Designing a minibinder for a Ralstonia DUF159 protein

Our target is a DUF159 family protein from Ralstonia, or possibly one domain of it.

Here is the target sequence: MSGDTGVNPVPVDAIYEPCYESGRNVRHKIWIKGQTEFGIAGIWHTWTSPEGGPPRYAFAMLTLNADDHAIFKRMHKPTNPDGSPKEKRGVVMLARDKWDAWLSCRDPEVARIFLSLYPAELMDAEPAPANPKSGQPRTPPPASGDLF

And here is our starting design, a helical minibinder of 94 residues: GLPSEDEMREMLRFIVSGFSSDMIMYGFGLVLEYMEEEGISDPRILMYAWYLLMKRLYDMGIYDDDDITYEELRRRLRDVMREVLREAEEEARQ

Co-folded model of the target and the binder:
């Protein structure tokens, strides 16, 4: 089953995950040292059922096992609700200098080369309480007619 | 009216940088569930409703809680979901 697939970095200055090392949720900011902006690998997917209904949409952030990643392994609870060890997952982050290669890659076998967790030693994380005012105002959309 | 492509990119930036990965995906899934029930397939309505939902979650302080399940979120947000979807549809008619 296949549909239309878009692969674009989502540009951000940091990502955020909960950290429970203290025994409670302490929100952590995670970023790439020396980068004011980097990309999150995300996949948009449009899927049409074989039965013909209306198209369905999916968004997925690309994640990989992070049990041995010094930063991502610290995030989330250490156990599932049933007490079993929780698999740690990390988000695929793309440094600014890799965006052109990622956007221009058309061969899926070459694309998998970019599918690795960013090296933890080049990343940082720190506690970061949520900002009650996001700083991004709600923007009314313009009238219909904008393409795409 | 519904957001432009540039506005949608800024909305996605807010969503991705404001929430944990689990919460991002839960919000997206909930909007899709409601759109399917209402027979709505416009991807611009999807994006705007998702943004409105995530803004509401942020104002409620719900952005990275590992104890909140998808089912709990669905139960708590029924009225919110109807409100944000109605708002997105209204903007589509302008």
């Amino acid at each position: 089953m296949s549909g239309d697939t878009g692969v674009n970095p989502v540009p951000v200055d940091a990502i955020y995950e909960p950290c429970y090392e203290s025994g409670r949720n302490v929100r952590h900011k995670i970023w790439i040292k020396g980068q004011t902006e980097f990309g999150i690998a995300g996949i948009w997917h449009t899927w049409t059922s074989p039965e013909g209904g209306p198209p369905r949409y999916a968004f997925a952030m690309l994640t990989l096992n992070a049990d041995d990643h010094a930063i991502f392994k610290r995030m989330h609870k250490p156990t599932n609700p049933d007490g079993s060890p929780k698999e740690k997952r990390g988000v695929v982050m793309l440094a600014r200098d890799k965006w052109d290669a990622w956007l221009s890659c058309r061969d899926p076998e070459v694309a998998r080369i970019f599918l690795s967790l960013y090296p933890a030693e080049l990343m940082d994380a720190e506690p970061a309480p949520a900002n009650p005012k996001s700083g991004q105002p709600r923007t009314p959309p313009p009238a219909s007619g904008d393409l795409f | 009216g519904l957001p432009s492509e540039d506005e949608m990119r800024e909305m996605l930036r807010f969503i991705v940088s404001g929430f944990s990965s689990d919460m991002i995906m839960y919000g997206f899934g909930l909007v899709l569930e409601y759109m399917e029930e209402e027979g709505i397939s416009d991807p611009r309505i999807l994006m705007y409703a998702w943004y409105l939902l995530m803004k509401r979650l942020y104002d409620m302080g719900i952005y990275d809680d590992d104890d909140i399940t998808y089912e709990e979120l669905r139960r708590r947000l029924r009225d919110v979901m109807r409100e944000v979807l109605r708002e997105a549809e209204e903007e589509a008619r302008q």

The site is a set of target strands with loops around them. Binder helix 1 lies against target V10, V12 and I40, and helix 2 against target A58 through M61. Binder loop residues 63 to 67 meet a more polar region around target N25, R27 and K77.

Every structure and every binding effect you will meet here is computed, not measured. We compare each design with the incumbent, the best design so far, and all changes are to the binder.

Design 1. We begin with F14P+P43M. Binder F14, in helix 1, rests on target Q136, while P43, in helix 3, grazes target Y57. Under these changes, the interface is predicted to become weaker. Neither new residue finds a steady contact, the binder shifts, and helix 1 loses contacts with target V12 and W44. Proline inside a helix breaks its backbone hydrogen bonding, so F14P is a plausible cause, though we cannot separate the two. We keep the starting design.

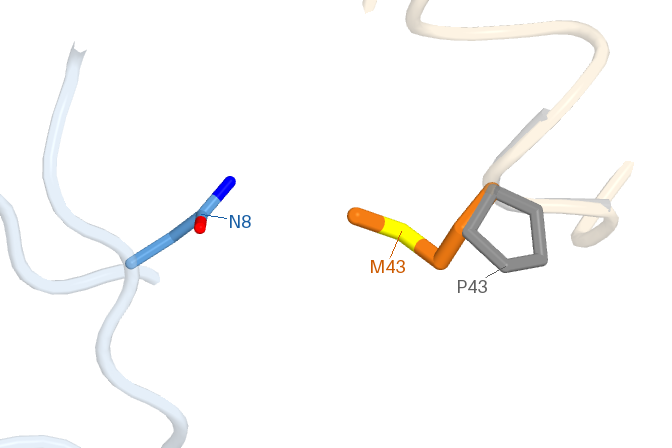
P43M near target N8, with the old binder laid onto the new pose; in close-ups the old side chain is gray, the new one orange and target residues blue. Dashes in these pictures mark polar contacts in a single prediction; the text counts only contacts that most of the models share.

Design 2. Next is M8L, at a helix 1 position with no steady target contact. As a result, predicted affinity is neither gained nor lost. Leucine also stays clear of the target, which probably explains the indifference, although binder R13 stops packing on target P11. The incumbent stays.

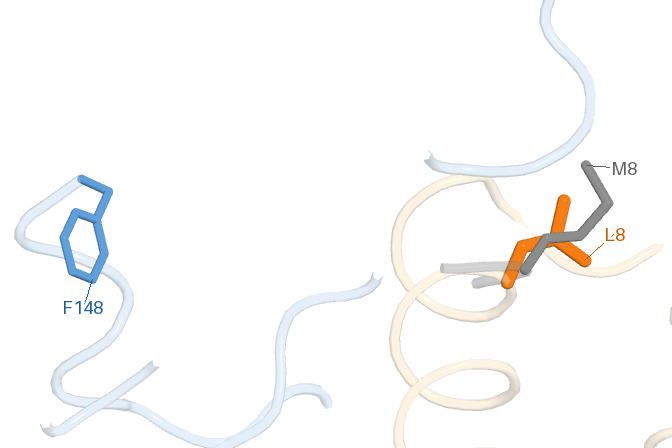
M8L, shown with target F148.

Design 3. Now take G18T+P43E. Binder G18, in helix 1, makes a backbone hydrogen bond to target R27, and P43 only brushes target Y57. Against the incumbent, this variant has higher predicted affinity. The pose shifts, T18 keeps the backbone bond, and E43 now packs on target Y57. Glutamate may help by laying its carbon stem against the ring while its charge stays in water, but threonine could contribute too. We carry both changes forward.

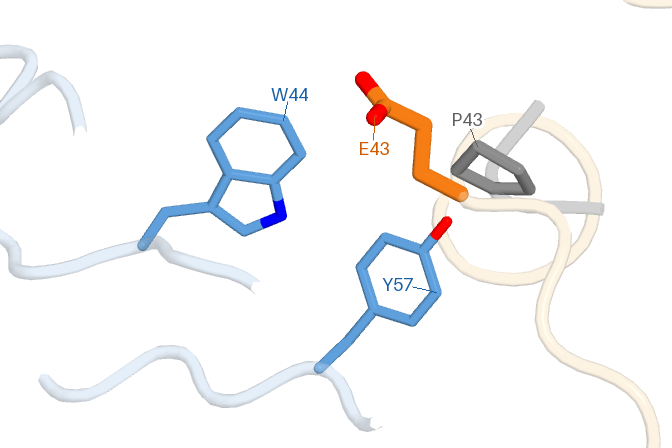
P43E, shown with target W44 and Y57.

Design 4. Consider S20V+S41N, both in binder loops. S20 sits against target E17, and S41 lightly touches target P54, P55 and Y57. Here the modelled interface becomes much weaker. Yet V20 spreads over target Y16, E17 and P18, and N41 packs on target P54 and P55, hydrogen bonding to the latter's backbone. Meanwhile binder S21 loses its backbone bond to target E17, and M25 leaves target M61. Perhaps a branched residue just before helix 2 disturbs how that helix seats. More contacts at the changed positions need not mean a better design, and we keep the incumbent.

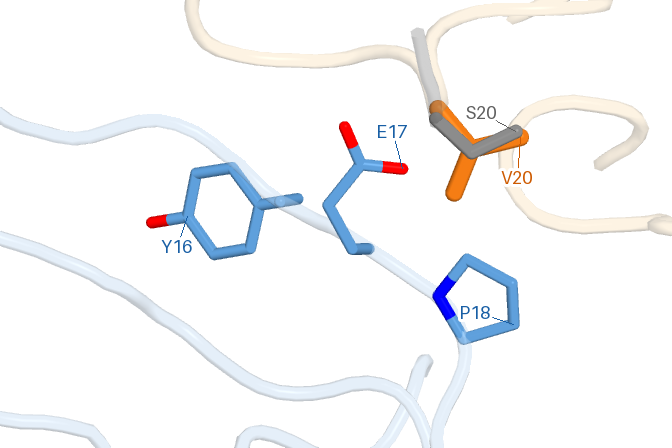
S20V, shown with target Y16, E17 and P18.

Design 5. The change is I24L, in helix 2, where isoleucine packs on target M61. As a result, predicted affinity is lost. Leucine still reaches target M61, but the pose moves: binder M25 leaves target F59, and D64 leaves target P18 and N25. New contacts elsewhere do not make up for it. These side chains are the same size, so shape, particularly where the chain branches, probably matters. I24 stays.

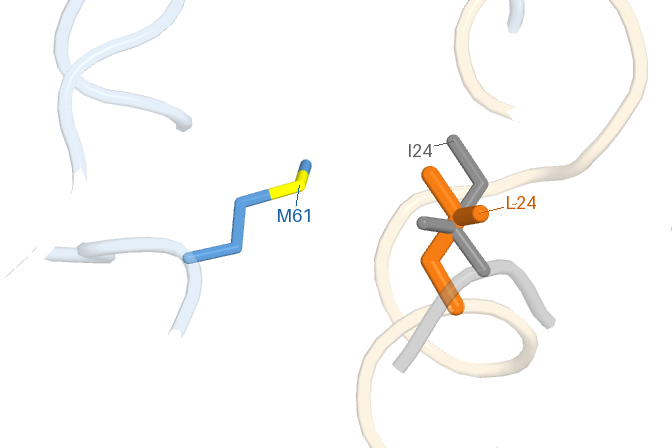
I24L, shown with target M61.

Design 6. We turn to S17G, in helix 1. In the incumbent, this serine makes a backbone hydrogen bond to target R27. The variant comes out higher in predicted affinity. Glycine only skims target V12, A14 and Y16, while the binder shifts and its S41 settles on target P54. The contacts do not fully explain the gain; removing the side chain may let the helix sit more comfortably against the target. This becomes the incumbent.

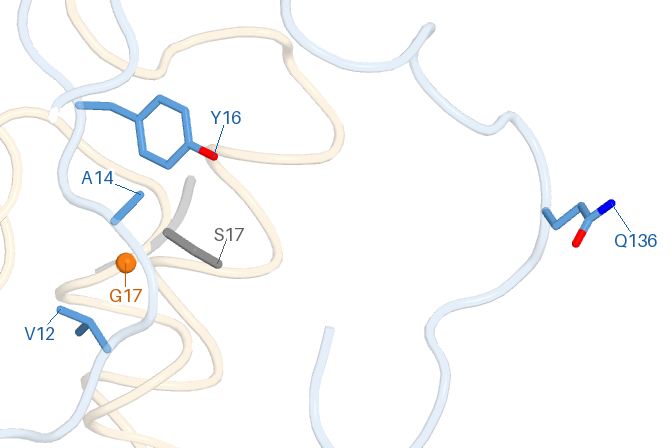
S17G, shown with target V12, A14, Y16 and Q136.

Design 7. Next comes E10Y, at a helix 1 position without a steady target contact. Under this change, the computed interface is neither stronger nor weaker. The tyrosine grazes target P140, and in a shifted pose binder Y51 meets target F148. Such glancing contact with the target's tail apparently adds little, and we leave the change behind.

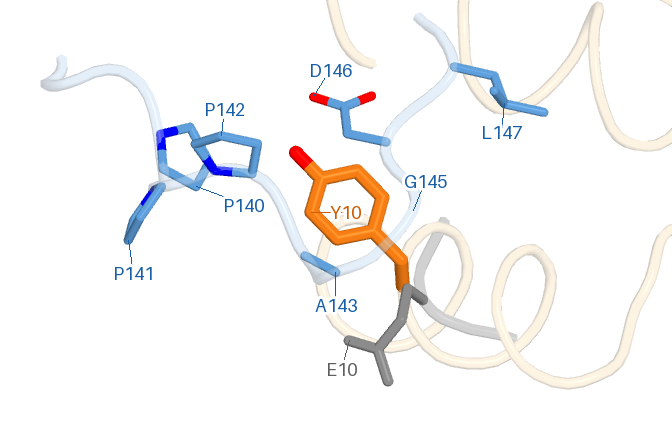
E10Y, shown with target tail residues including P140, P141 and P142.

Design 8. Now we have E10D+K55R, in helices 1 and 3. Neither original residue steadily touches the target. With this pair, predicted affinity is lost. The pose shifts, D10 makes no lasting contact, and R55 only brushes target Q136, P137 and R138. The contacts offer no clear explanation, although aspartate is generally less suited to a helix than glutamate. The incumbent holds.

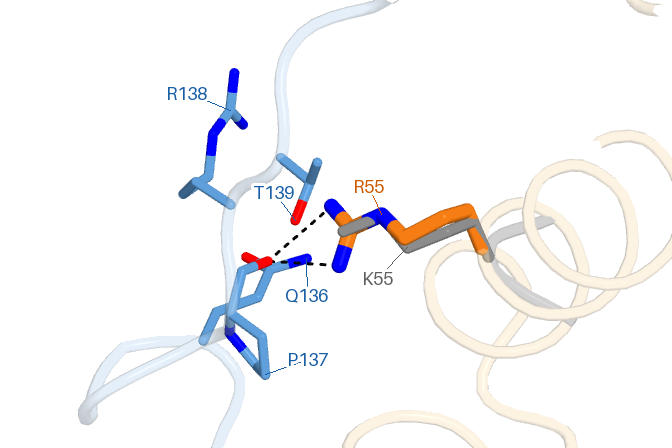
K55R, shown with target Q136, P137, R138 and T139.

Design 9. Take E43L+Y51V, both in helix 3. Binder E43 now packs on target W44 and Y57, hydrogen bonding to W44 and, through its backbone, to Y57. Binder Y51 has no steady target contact. This variant has far lower predicted affinity. L43 keeps the contacts with target Y57 but loses W44, and V51 touches nothing steadily. As the pose shifts, binder F28 leaves target W44 and W50 leaves target F59. Leucine cannot supply the side-chain hydrogen bond, and valine may support the helix bundle less well; either could be responsible. We keep neither.

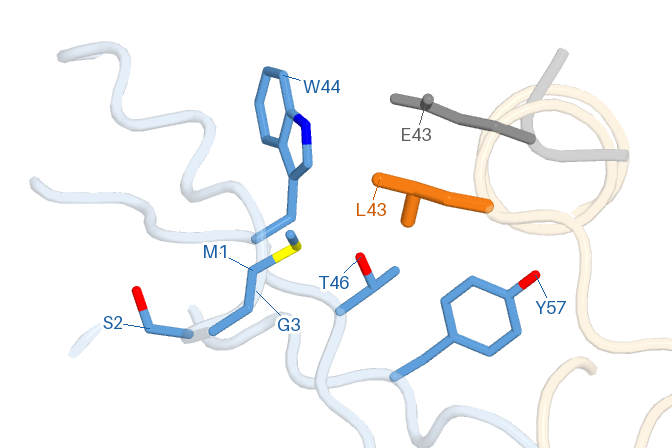
E43L, shown with target residues including W44, T46 and Y57.

Design 10. The pair is L32Q+M60R. Binder L32, in helix 2, just reaches target Y57, and M60, in helix 3, has no steady partner. Under these changes, the interface is predicted to become stronger. In a shifted pose, Q32 hydrogen bonds to the backbone of target Y57, and R60 packs on target F148. Glutamine can satisfy an exposed strand backbone as leucine cannot, and arginine's flat, charged end suits an aromatic ring. Both are plausible contributors, and both go into the new incumbent.

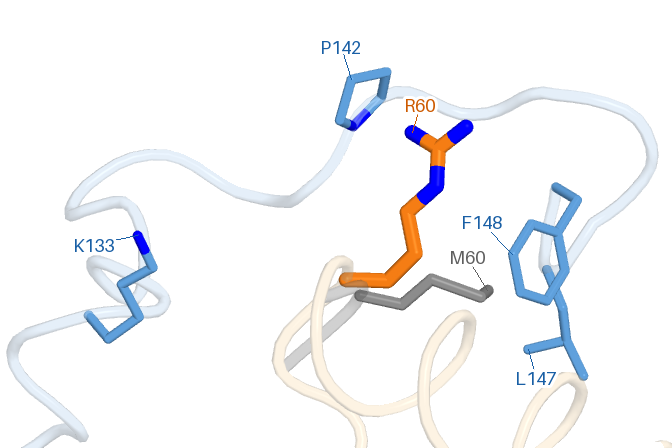
M60R, shown with target K133, P142, L147 and F148.

Design 11. Back in the loops, we try S41L+D64N. Binder S41 rests on target P54, while D64 packs on target P18 and hydrogen bonds to N25. Predicted affinity is neither gained nor lost. L41 stays on target P54, and N64 keeps its partners while adding packing on target R27 and a backbone bond to N25. Binder S20 loses touch with target E17. The charge at position 64 seems dispensable in this pairing, since an amide can also hydrogen bond. The incumbent stays.

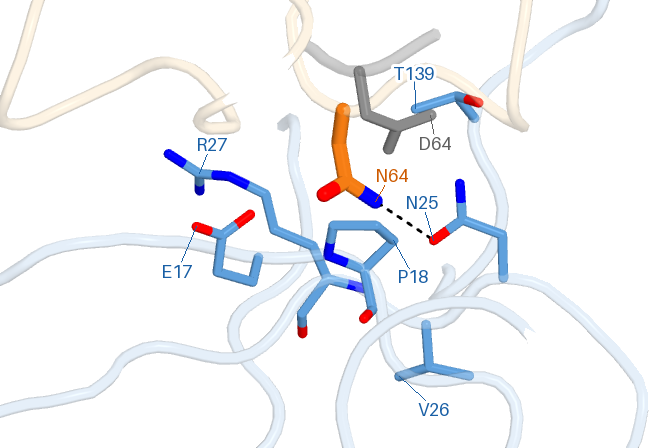
D64N, shown with target residues including P18, N25 and R27.

Design 12. Next is M25I, in helix 2, where methionine lies across target F59, A60 and M61. The variant is similar to the incumbent in predicted affinity. The shorter isoleucine reaches only target F59, and binder L12 leaves target W44. Keeping a hydrophobic side chain here may be enough. We retain M25.

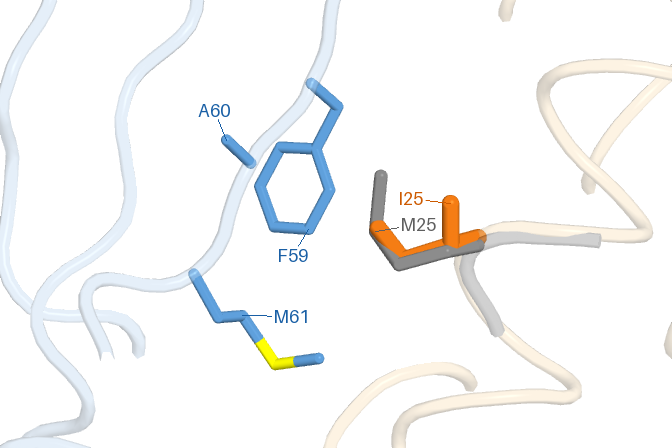
M25I, shown with target F59, A60 and M61.

Design 13. Consider S20K+F28W. Binder S20 touches target E17, and F28, in helix 2, packs on target W44, A58 and F59. With these changes, the modelled interface becomes much weaker. K20 packs on target E17 and P18 without forming a salt bridge, and W28 loses target A58. The binder shifts, pulling its L12 off target V10 and W44 and its W50 off target F59. The larger ring may wedge the surfaces apart, but this is also another large loss involving binder S20, so we cannot assign the blame. The incumbent stands.

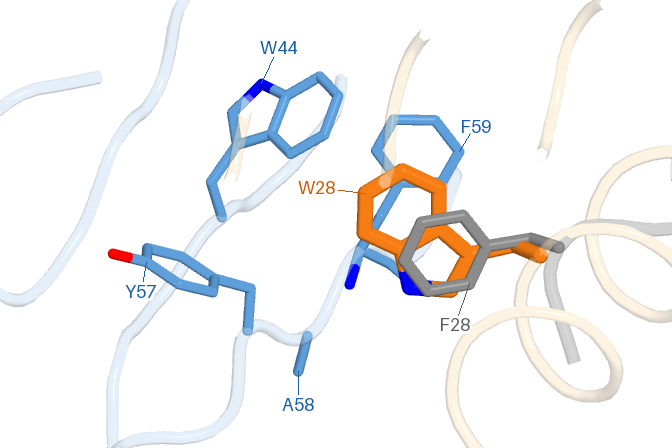
F28W, shown with target W44, Y57, A58 and F59.

Design 14. Now comes L46I+R76S. Binder L46, in helix 3, packs on target Y57, and R76, in helix 4, skims target G145 and L147. As a result of the pair, predicted affinity hardly moves. I46 keeps target Y57, and S76 has no steady contact. In the shifted pose, binder E43 regains target W44 while R60 loses target F148, so gains and losses may cancel. We adopt neither change.

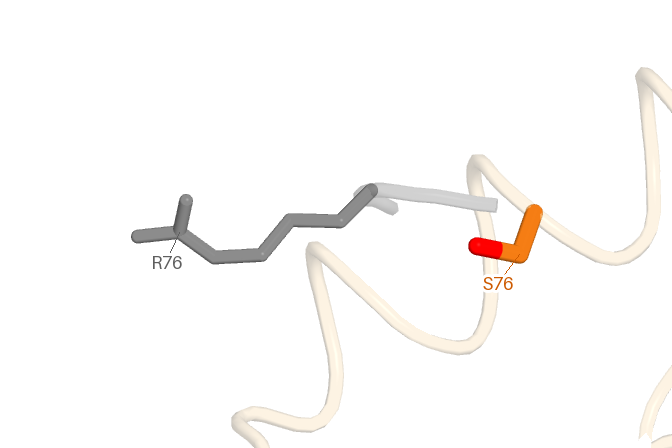
R76S, with the old binder laid onto the new pose and no target residue close enough to be drawn.

Design 15. Take F28G+R76A. Again, binder F28 covers target W44, A58 and F59, and R76 grazes the target's tail. This variant's predicted affinity is similar to the incumbent's. Neither new residue holds a contact, and the shifted binder picks up others, including S21 on target M61. The contacts do not readily explain why losing the ring costs so little. Position 28 may tolerate empty space better than extra bulk. We keep the incumbent.

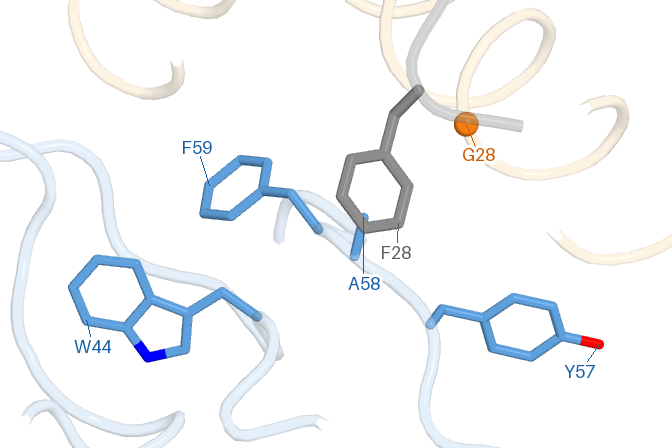
F28G, shown with target W44, Y57, A58 and F59.

Design 16. We move to L12D+R76L. Binder L12, in helix 1, packs on target V10 and W44, and R76 lightly touches target G145 and L147. The interface is predicted to be neither stronger nor weaker. D12 packs on target V10, H45 and F59 and hydrogen bonds to H45, while L76 finds no steady partner. The pose shifts, and binder R13 loses its salt bridge to target E37. Finding a polar partner may offset the cost of putting a charge on this hydrophobic patch. The incumbent stays.

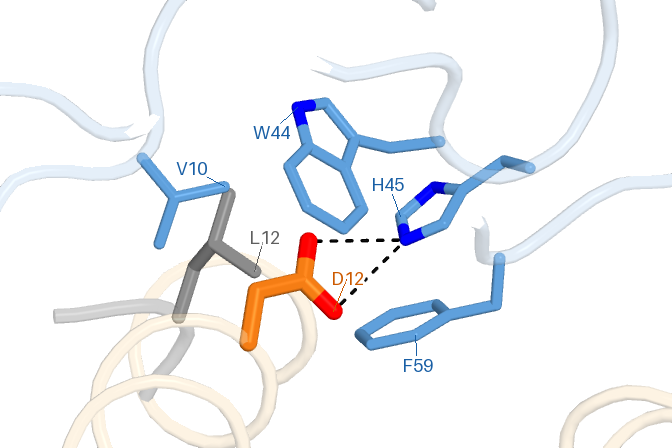
L12D, shown with target V10, W44, H45 and F59.

Design 17. Here we have I24V+D66M. Binder I24 packs on target M61, and loop residue D66 hydrogen bonds to target Y20 and N25. Predicted affinity is neither gained nor lost. V24 touches target F59 as well as M61, while M66 trades its hydrogen bonds for packing on target L147. Valine branches next to the backbone, as isoleucine does, which may be why it is tolerated here when leucine alone was not. We keep the incumbent.

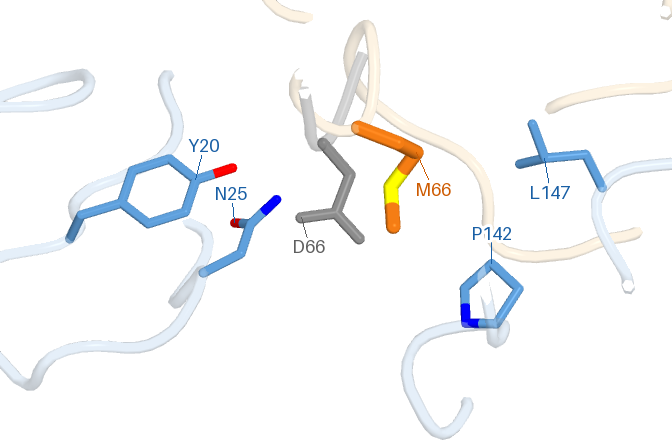
D66M, shown with target Y20, N25, P142 and L147.

The best overall is design 10, which carries S17G+G18T+P43E+L32Q+M60R. It is predicted to bind far better than the starting design, and its interface is modelled with confidence.

Here is its sequence: GLPSEDEMREMLRFIVGTFSSDMIMYGFGLVQEYMEEEGISDERILMYAWYLLMKRLYDRGIYDDDDITYEELRRRLRDVMREVLREAEEEARQ

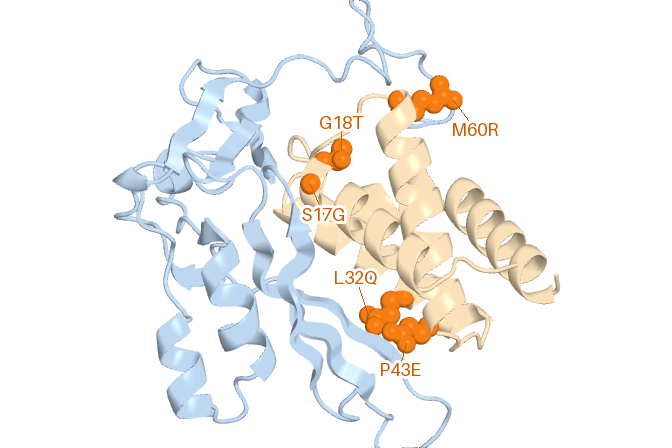
The final complex, with the target pale blue, the binder pale orange and side chains that differ from the start as orange spheres.

So what does this target want? The predictions favor hydrophobic cover for its strands: binder L12 and V16 around target V10, and binder I24, M25, F28, M47 and W50 across target W44 and A58 through M61. Position 24 seems to prefer isoleucine or valine, while 12, 25 and 28 allow some latitude.

Around that core, they favor glycine at binder position 17, with T18 holding target R27 through its backbone, and small serines at 20 and 21 beside target E17. At target Y57, they favor binder E43 for packing and Q32 for a hydrogen bond to the backbone, and at target F148, binder R60; each of these arrived with another change. Binder D64, D66 and D67 supply polar contacts to target N25, Y20 and K77, though the charges at 64 and 66 appear replaceable. Binder positions 8 and 76 seem to matter little.

The predictions argue against leucine at binder position 24. With less certainty, because the changes came in pairs, they also discourage proline within helix 1, larger residues at 20, tryptophan at 28, hydrophobic replacements at 43, and the pair E10D+K55R. Above all, they favor changes that preserve the seating of the whole binder over those that merely add local contacts.